Mutating a nanobody against a DinB superfamily protein

The starting design was a 122-residue nanobody that sat mainly against a loop of its target, a DinB superfamily protein from unclassified Candidatus Hydrogenedentes. Every structure here was computed, and every verdict on binding is a prediction from the modeled interface, not a measurement.

Target sequence: MDHFDSTCITRLCNALHSIEEDALPRWGTLTKSAMINHFIWMIRHSMGRSFLVPDYSTFLSRTLSKKLVLSGVRALPKNRCLPAHLCKQGISDQETGDLETLQALMEEYLDLVQTGDLEPAPHPRYGRLTIDEWDRLHMLHFEHHLQQFNRSMR

Starting nanobody: QVQLQESGGGLVQAGGSLRLSCAASGNTDGIGTMGWYRQAPGKEREFVASINRQGITDYADSVKGRFTISRDNAKNTVYLQMNSLKPEDTAVYYCAVVQRSPRRRYLATLYWGQGTQVTVSS

Modelled complex:
Amino acid sequence: MDHFDSTCITRLCNALHSIEEDALPRWGTLTKSAMINHFIWMIRHSMGRSFLVPDYSTFLSRTLSKKLVLSGVRALPKNRCLPAHLCKQGISDQETGDLETLQALMEEYLDLVQTGDLEPAPHPRYGRLTIDEWDRLHMLHFEHHLQQFNRSMR
Amino acid sequence: QVQLQESGGGLVQAGGSLRLSCAASGNTDGIGTMGWYRQAPGKEREFVASINRQGITDYADSVKGRFTISRDNAKNTVYLQMNSLKPEDTAVYYCAVVQRSPRRRYLATLYWGQGTQVTVSS
């Protein structure tokens, strides 16, 4: 599995660009625009800049489930999207954006990682993650949703 | 608001064929990609096939070579020709369309039909 770097940003943005705006998902009910808003929220959350959402974590999800997902033993769930209102097609305009918005946020995320200034919020399901764990989770998360639209970063 | 009406389902013997139709009505401006999903008892709804406005198609691996999707853009109707049917194809088949908003460029809405039953007996 590759590392979240500038090459990842280029590959993700190229893959997202290749998806038609009206594409149908392979599973679930997510549109392309809702997927992009979901990524925007996740990147902001990992920079500590998101709105607050309920804590869905349990002892088991913060420990066993996290380890299984991050190691690749367990796949990400196909029908789970956080926060739920963004998965219903951008209900909040102030939390929406396009591919250019996402790209700029990902570049800023990388800058914060490189300068050591990243202060992520706890993941709603897995709790506090290290920078390396966020890196791995983002990469798994990107590939999961690209496959939802029959694409891959490679 | 888009309303979708499926037709053409029924009971068929394995190896047989059926042709499904789905007509979109109501506010049909901005309808783009149309497609089919199916849901077998106790399973999640799964993608079957899609076709965009230019006629470019996509298929689930399980139906490639057996199913053919087509559309009539003037009638806002999508069709699914199902050949060489297997008992595993037994499901409720749902029509789906994506409609792009004319005013909100970051918005598209996914609409579903009520479904039509396809039963393939062995």

With each chain numbered sequentially, the target loop ran from acidic E20, E21 and D22 through hydrophobic L24 and P25 to R26, T29 and T31. Nanobody T33 in CDR1 hydrogen-bonded to D22, while in CDR2, N52 hydrogen-bonded to E20 and D58 formed a salt bridge with R26. The nanobody's framework residues Y37, F47 and W112 also met the loop, and CDR3 supplied the remaining contacts. This design was the first parent sequence, and a parent was replaced only by a variant predicted to bind better.

The first variant was Q54R/Y106G/L107F/T109D. Nanobody Y106 had rested on target G97 and D98, its backbone hydrogen-bonded to S33. L107 had grazed S33, and Q54 and T109 had no steady partners. Upon these mutations, the complex was predicted to form less readily. R54 gained a salt bridge to target E20 and F107 met S33 and N37, but G106 lost the tyrosine's contacts. No single mutation could be blamed.

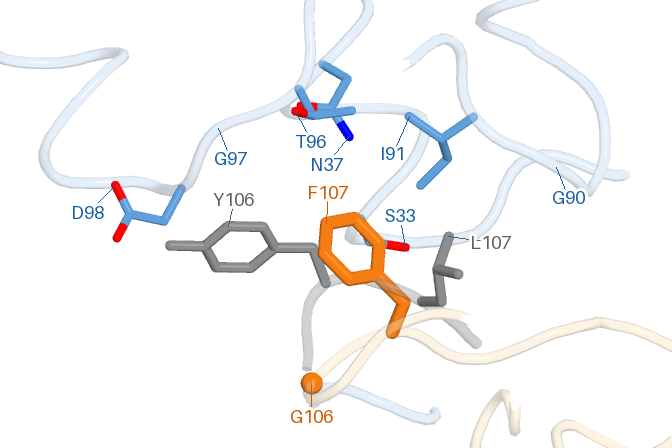
Y106G and L107F near target S33, N37, G97 and D98, with old side chains gray, new ones orange and target residues blue. Here and below, any dashes link polar atoms that lie close in one sampled model; the text goes by what most predictions agree on, which may be fewer bonds.

V98K changed a CDR3 valine that lay against target D22 and L24. When modeled, it appeared to impair binding severely. No reliable pose emerged. Despite the acidic residues nearby, burying a charge beside L24 was probably costly.

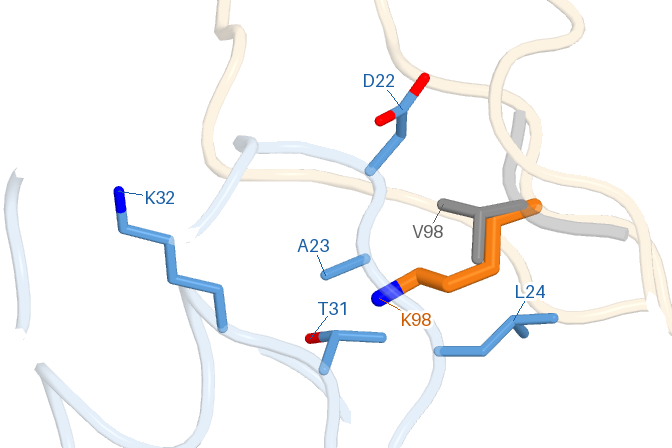
V98K laid onto the earlier design's pose, near target D22, L24 and T31.

V98M replaced the same valine beside D22 and L24. Set against the parent sequence, its predicted binding was superior, and it was carried forward. Methionine kept both contacts and reached target A23 and T31, while nanobody R100 gained a salt bridge to D22. A longer, uncharged side chain seemed to fill this site better.

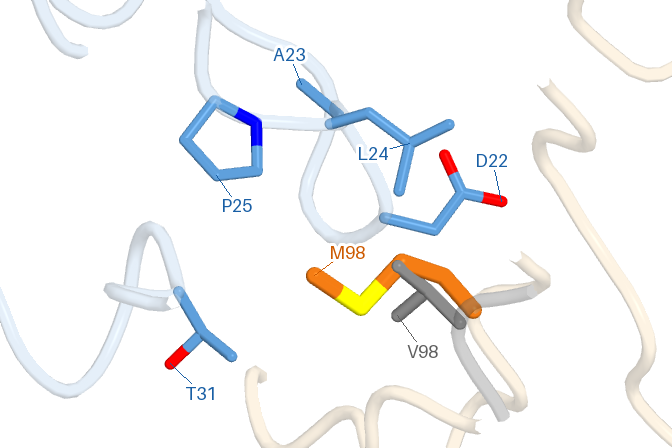
V98M among target D22, A23, L24 and T31.

L110F altered a CDR3 leucine resting on target T29. The prediction was that this variant might well bind more tightly, so it became the parent sequence. Phenylalanine spread across target L24, P25, T29 and Q89, with a backbone hydrogen bond to Q89, and nanobody R104 gained a salt bridge to target E95. The broad ring likely covered the hydrophobic patch more fully.

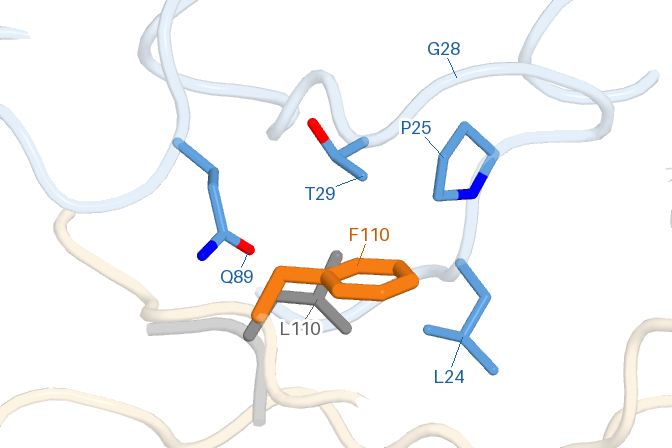
L110F beside target L24, P25, T29 and Q89.

T109E changed a CDR3 threonine with no lasting target contact. Upon this mutation, the modeled complex formed about as readily, and the parent was retained. Glutamate only brushed target Q89. The R104 bridge to E95 and the packing of F110 against Q89 disappeared, suggesting that neither was essential.

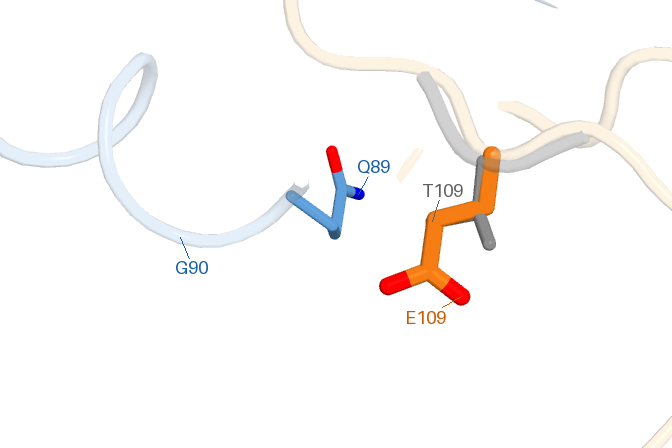
T109E near target Q89 and G90.

D29F/M98A/A108E/F110L came next. Nanobody D29 had no steady partner and A108 skimmed target E21 and T31, whereas M98 and F110 both pressed on L24 and its neighbors. In the model, the combination appeared to impair binding greatly. A98 kept only D22, L110 missed L24, F29 found no partner, and E108 hydrogen-bonded to S33 but sat near the like-charged E21. Lost packing and repulsion may both have contributed.

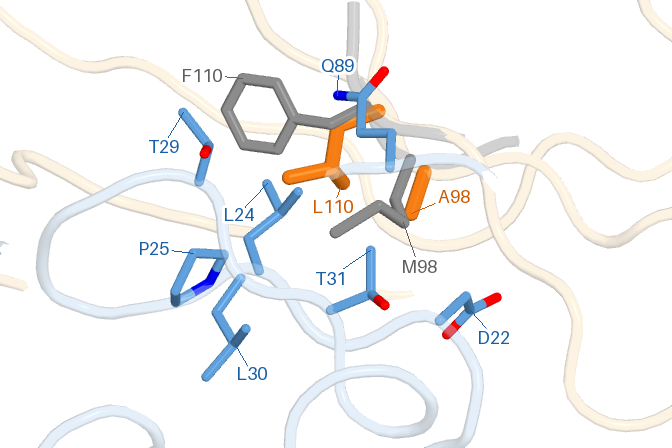
F110L and M98A around target D22, L24, P25 and T29.

F110Y added a hydroxyl to the ring covering target L24, P25, T29 and Q89. Compared with the parent sequence, its predicted binding was far inferior. Tyrosine kept the same contacts, and only the apparently dispensable R104 bridge was lost, so the contacts did not explain the drop. The hydroxyl may have been poorly accommodated.

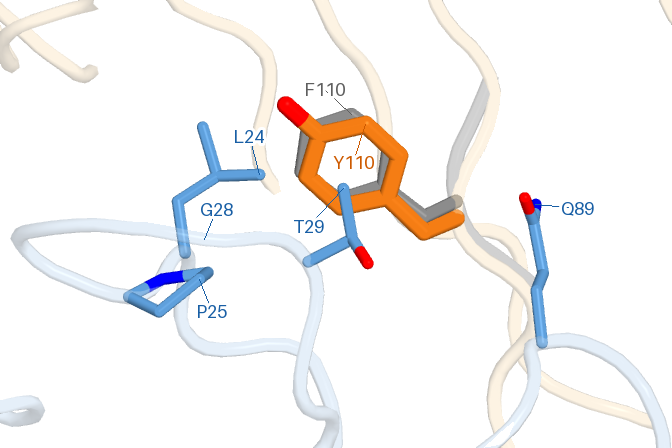
F110Y beside target L24, P25, G28 and T29.

Y106E replaced a CDR3 tyrosine that now lay on target E21 and T96, its backbone bonded to S33. Taken alone, this variant was expected to bind about as tightly as the parent, and it was not kept. Glutamate touched those residues only lightly, implying that the tyrosine's contacts contributed little.

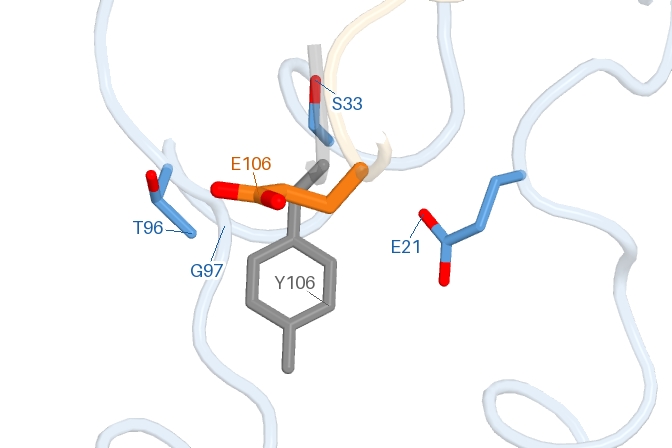
Y106E near target E21, S33 and T96.

F110A removed the ring lying over target L24, P25, T29 and Q89. Upon this mutation, the complex was computed to form less readily. Alanine retained only the backbone bond to Q89. Nanobody Y37 and A96 picked up contact with L24, but apparently could not replace the ring.

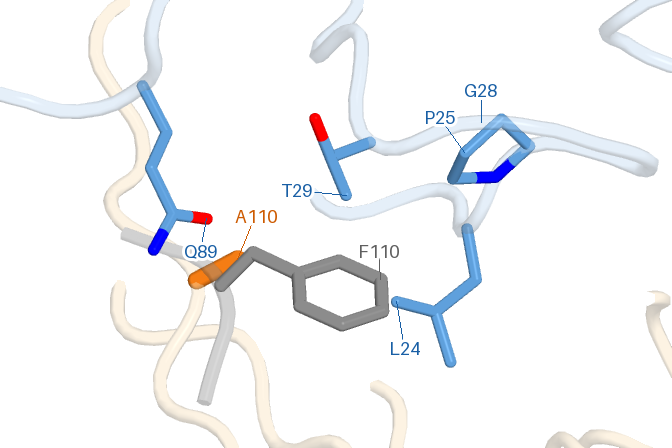
F110A beside target L24, P25, T29 and Q89.

A108P changed the CDR3 alanine that skimmed target E21 and T31. As modeled, it appeared to impair binding. Proline settled against T31, but nanobody Y106 lost its contact with E21 and its backbone bond to S33. The constrained backbone of proline may have reshaped CDR3 unfavorably.

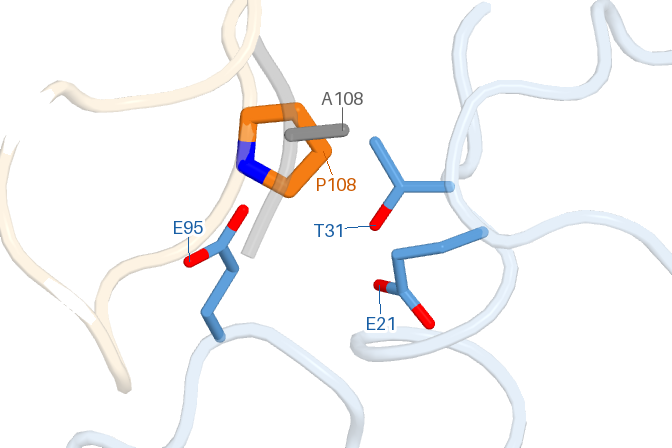
A108P near target E21, T31 and E95.

A96G/L107S/A108F/T109E changed loosely engaged CDR3 positions. A96 had grazed target L24, L107 had brushed S33, A108 had skimmed E21 and T31, and T109 had no steady partner. Set against the parent sequence, its predicted binding was superior, and all four mutations were carried forward. F108 lay against target E21 and D22, while the other three made only glancing contact. The ring was a plausible source of the gain, though this variant alone could not establish that.

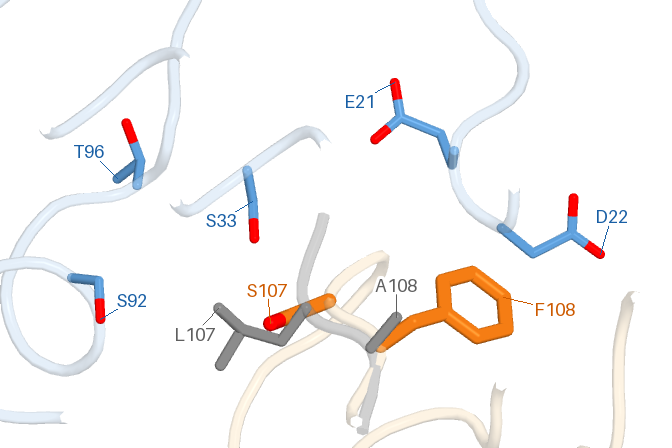
A108F and L107S near target E21, D22 and S33.

F108W enlarged the ring resting on target E21 and D22. By prediction, it might well bind as tightly as the parent, which stayed in place. Tryptophan met the same residues, so its extra area seemed to add nothing.

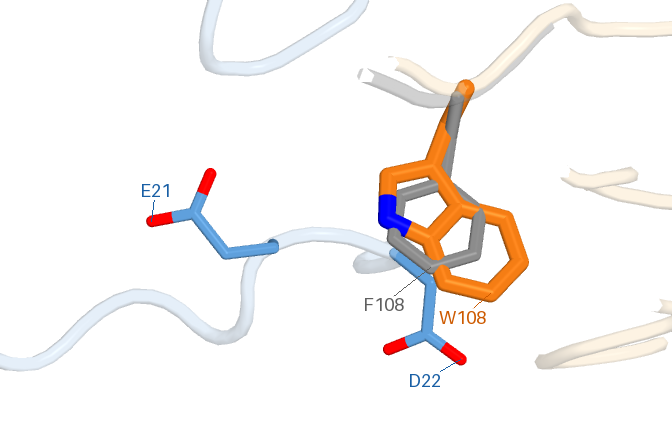
F108W beside target E21 and D22.

G35L put a side chain on a CDR1 glycine just within reach of target L24. Upon this mutation, the complex was predicted to form far less readily. The variant could not be placed with confidence, probably because leucine needed the room that L24 occupied.

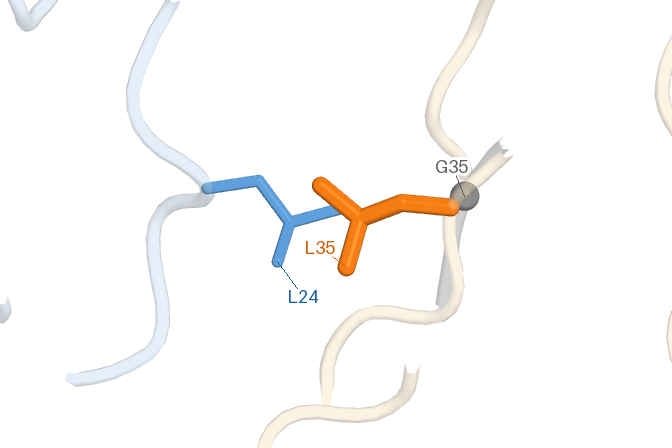
G35L laid onto the earlier design's pose, beside target L24.

S107L restored leucine where serine lightly touched target S33. Modeling it appeared to leave binding unaffected, and serine was retained. Leucine made equally slight contact, suggesting that L107S had not driven the earlier gain.

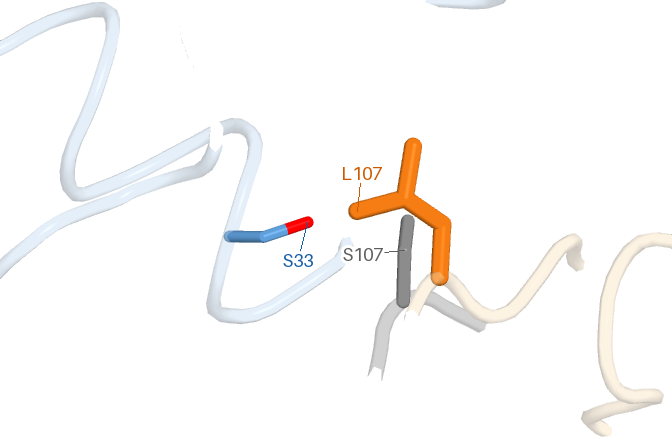
S107L near target S33.

G96A restored alanine where glycine grazed target L24. Against the parent sequence, its predicted binding was indistinguishable, and glycine stayed. Alanine also only grazed L24. With both reversions neutral, and T109E neutral in an earlier parent, A108F was the likeliest cause of that group's gain, although it was never tested alone.

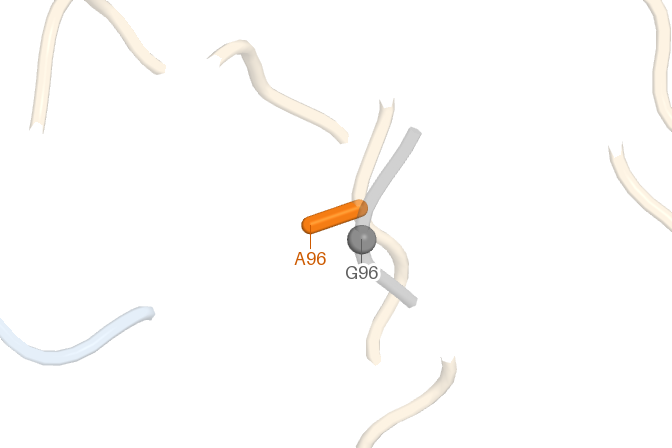
G96A, with no target residue close enough to be drawn.

The best design overall carried A96G/V98M/L107S/A108F/T109E/L110F. It had a confidently modeled interface and was predicted to bind far better than the start.

Final nanobody: QVQLQESGGGLVQAGGSLRLSCAASGNTDGIGTMGWYRQAPGKEREFVASINRQGITDYADSVKGRFTISRDNAKNTVYLQMNSLKPEDTAVYYCGVMQRSPRRRYSFEFYWGQGTQVTVSS

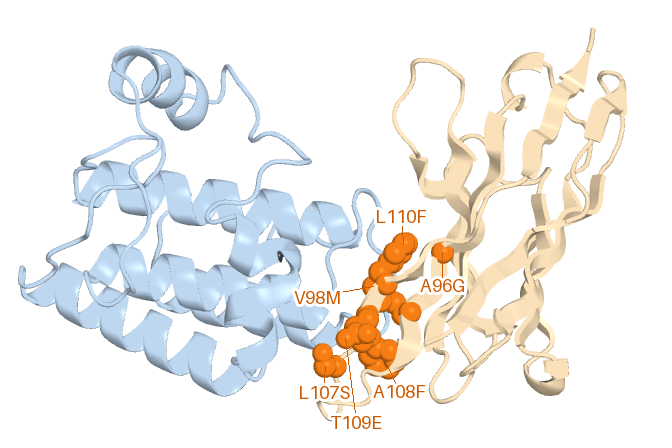
The whole final complex, with the target pale blue, the nanobody pale orange and side chains that differ from the start as orange spheres.

Against this target, the predictions favored close, nonpolar packing along the loop around L24. That meant methionine at nanobody position 98 against target D22, L24 and T31, phenylalanine at 110 over L24, P25 and T29, and probably phenylalanine or tryptophan at 108 against E21 and D22. Polar contacts from nanobody T33, Y37, N52 and D58 and packing from F47 and W112 completed the interface, although those positions were never varied. Positions 96, 106, 107 and 109 tolerated the single mutations tried. The predictions disfavored lysine at 98, bulk at 35, proline at 108, and either tyrosine or a smaller side chain at 110.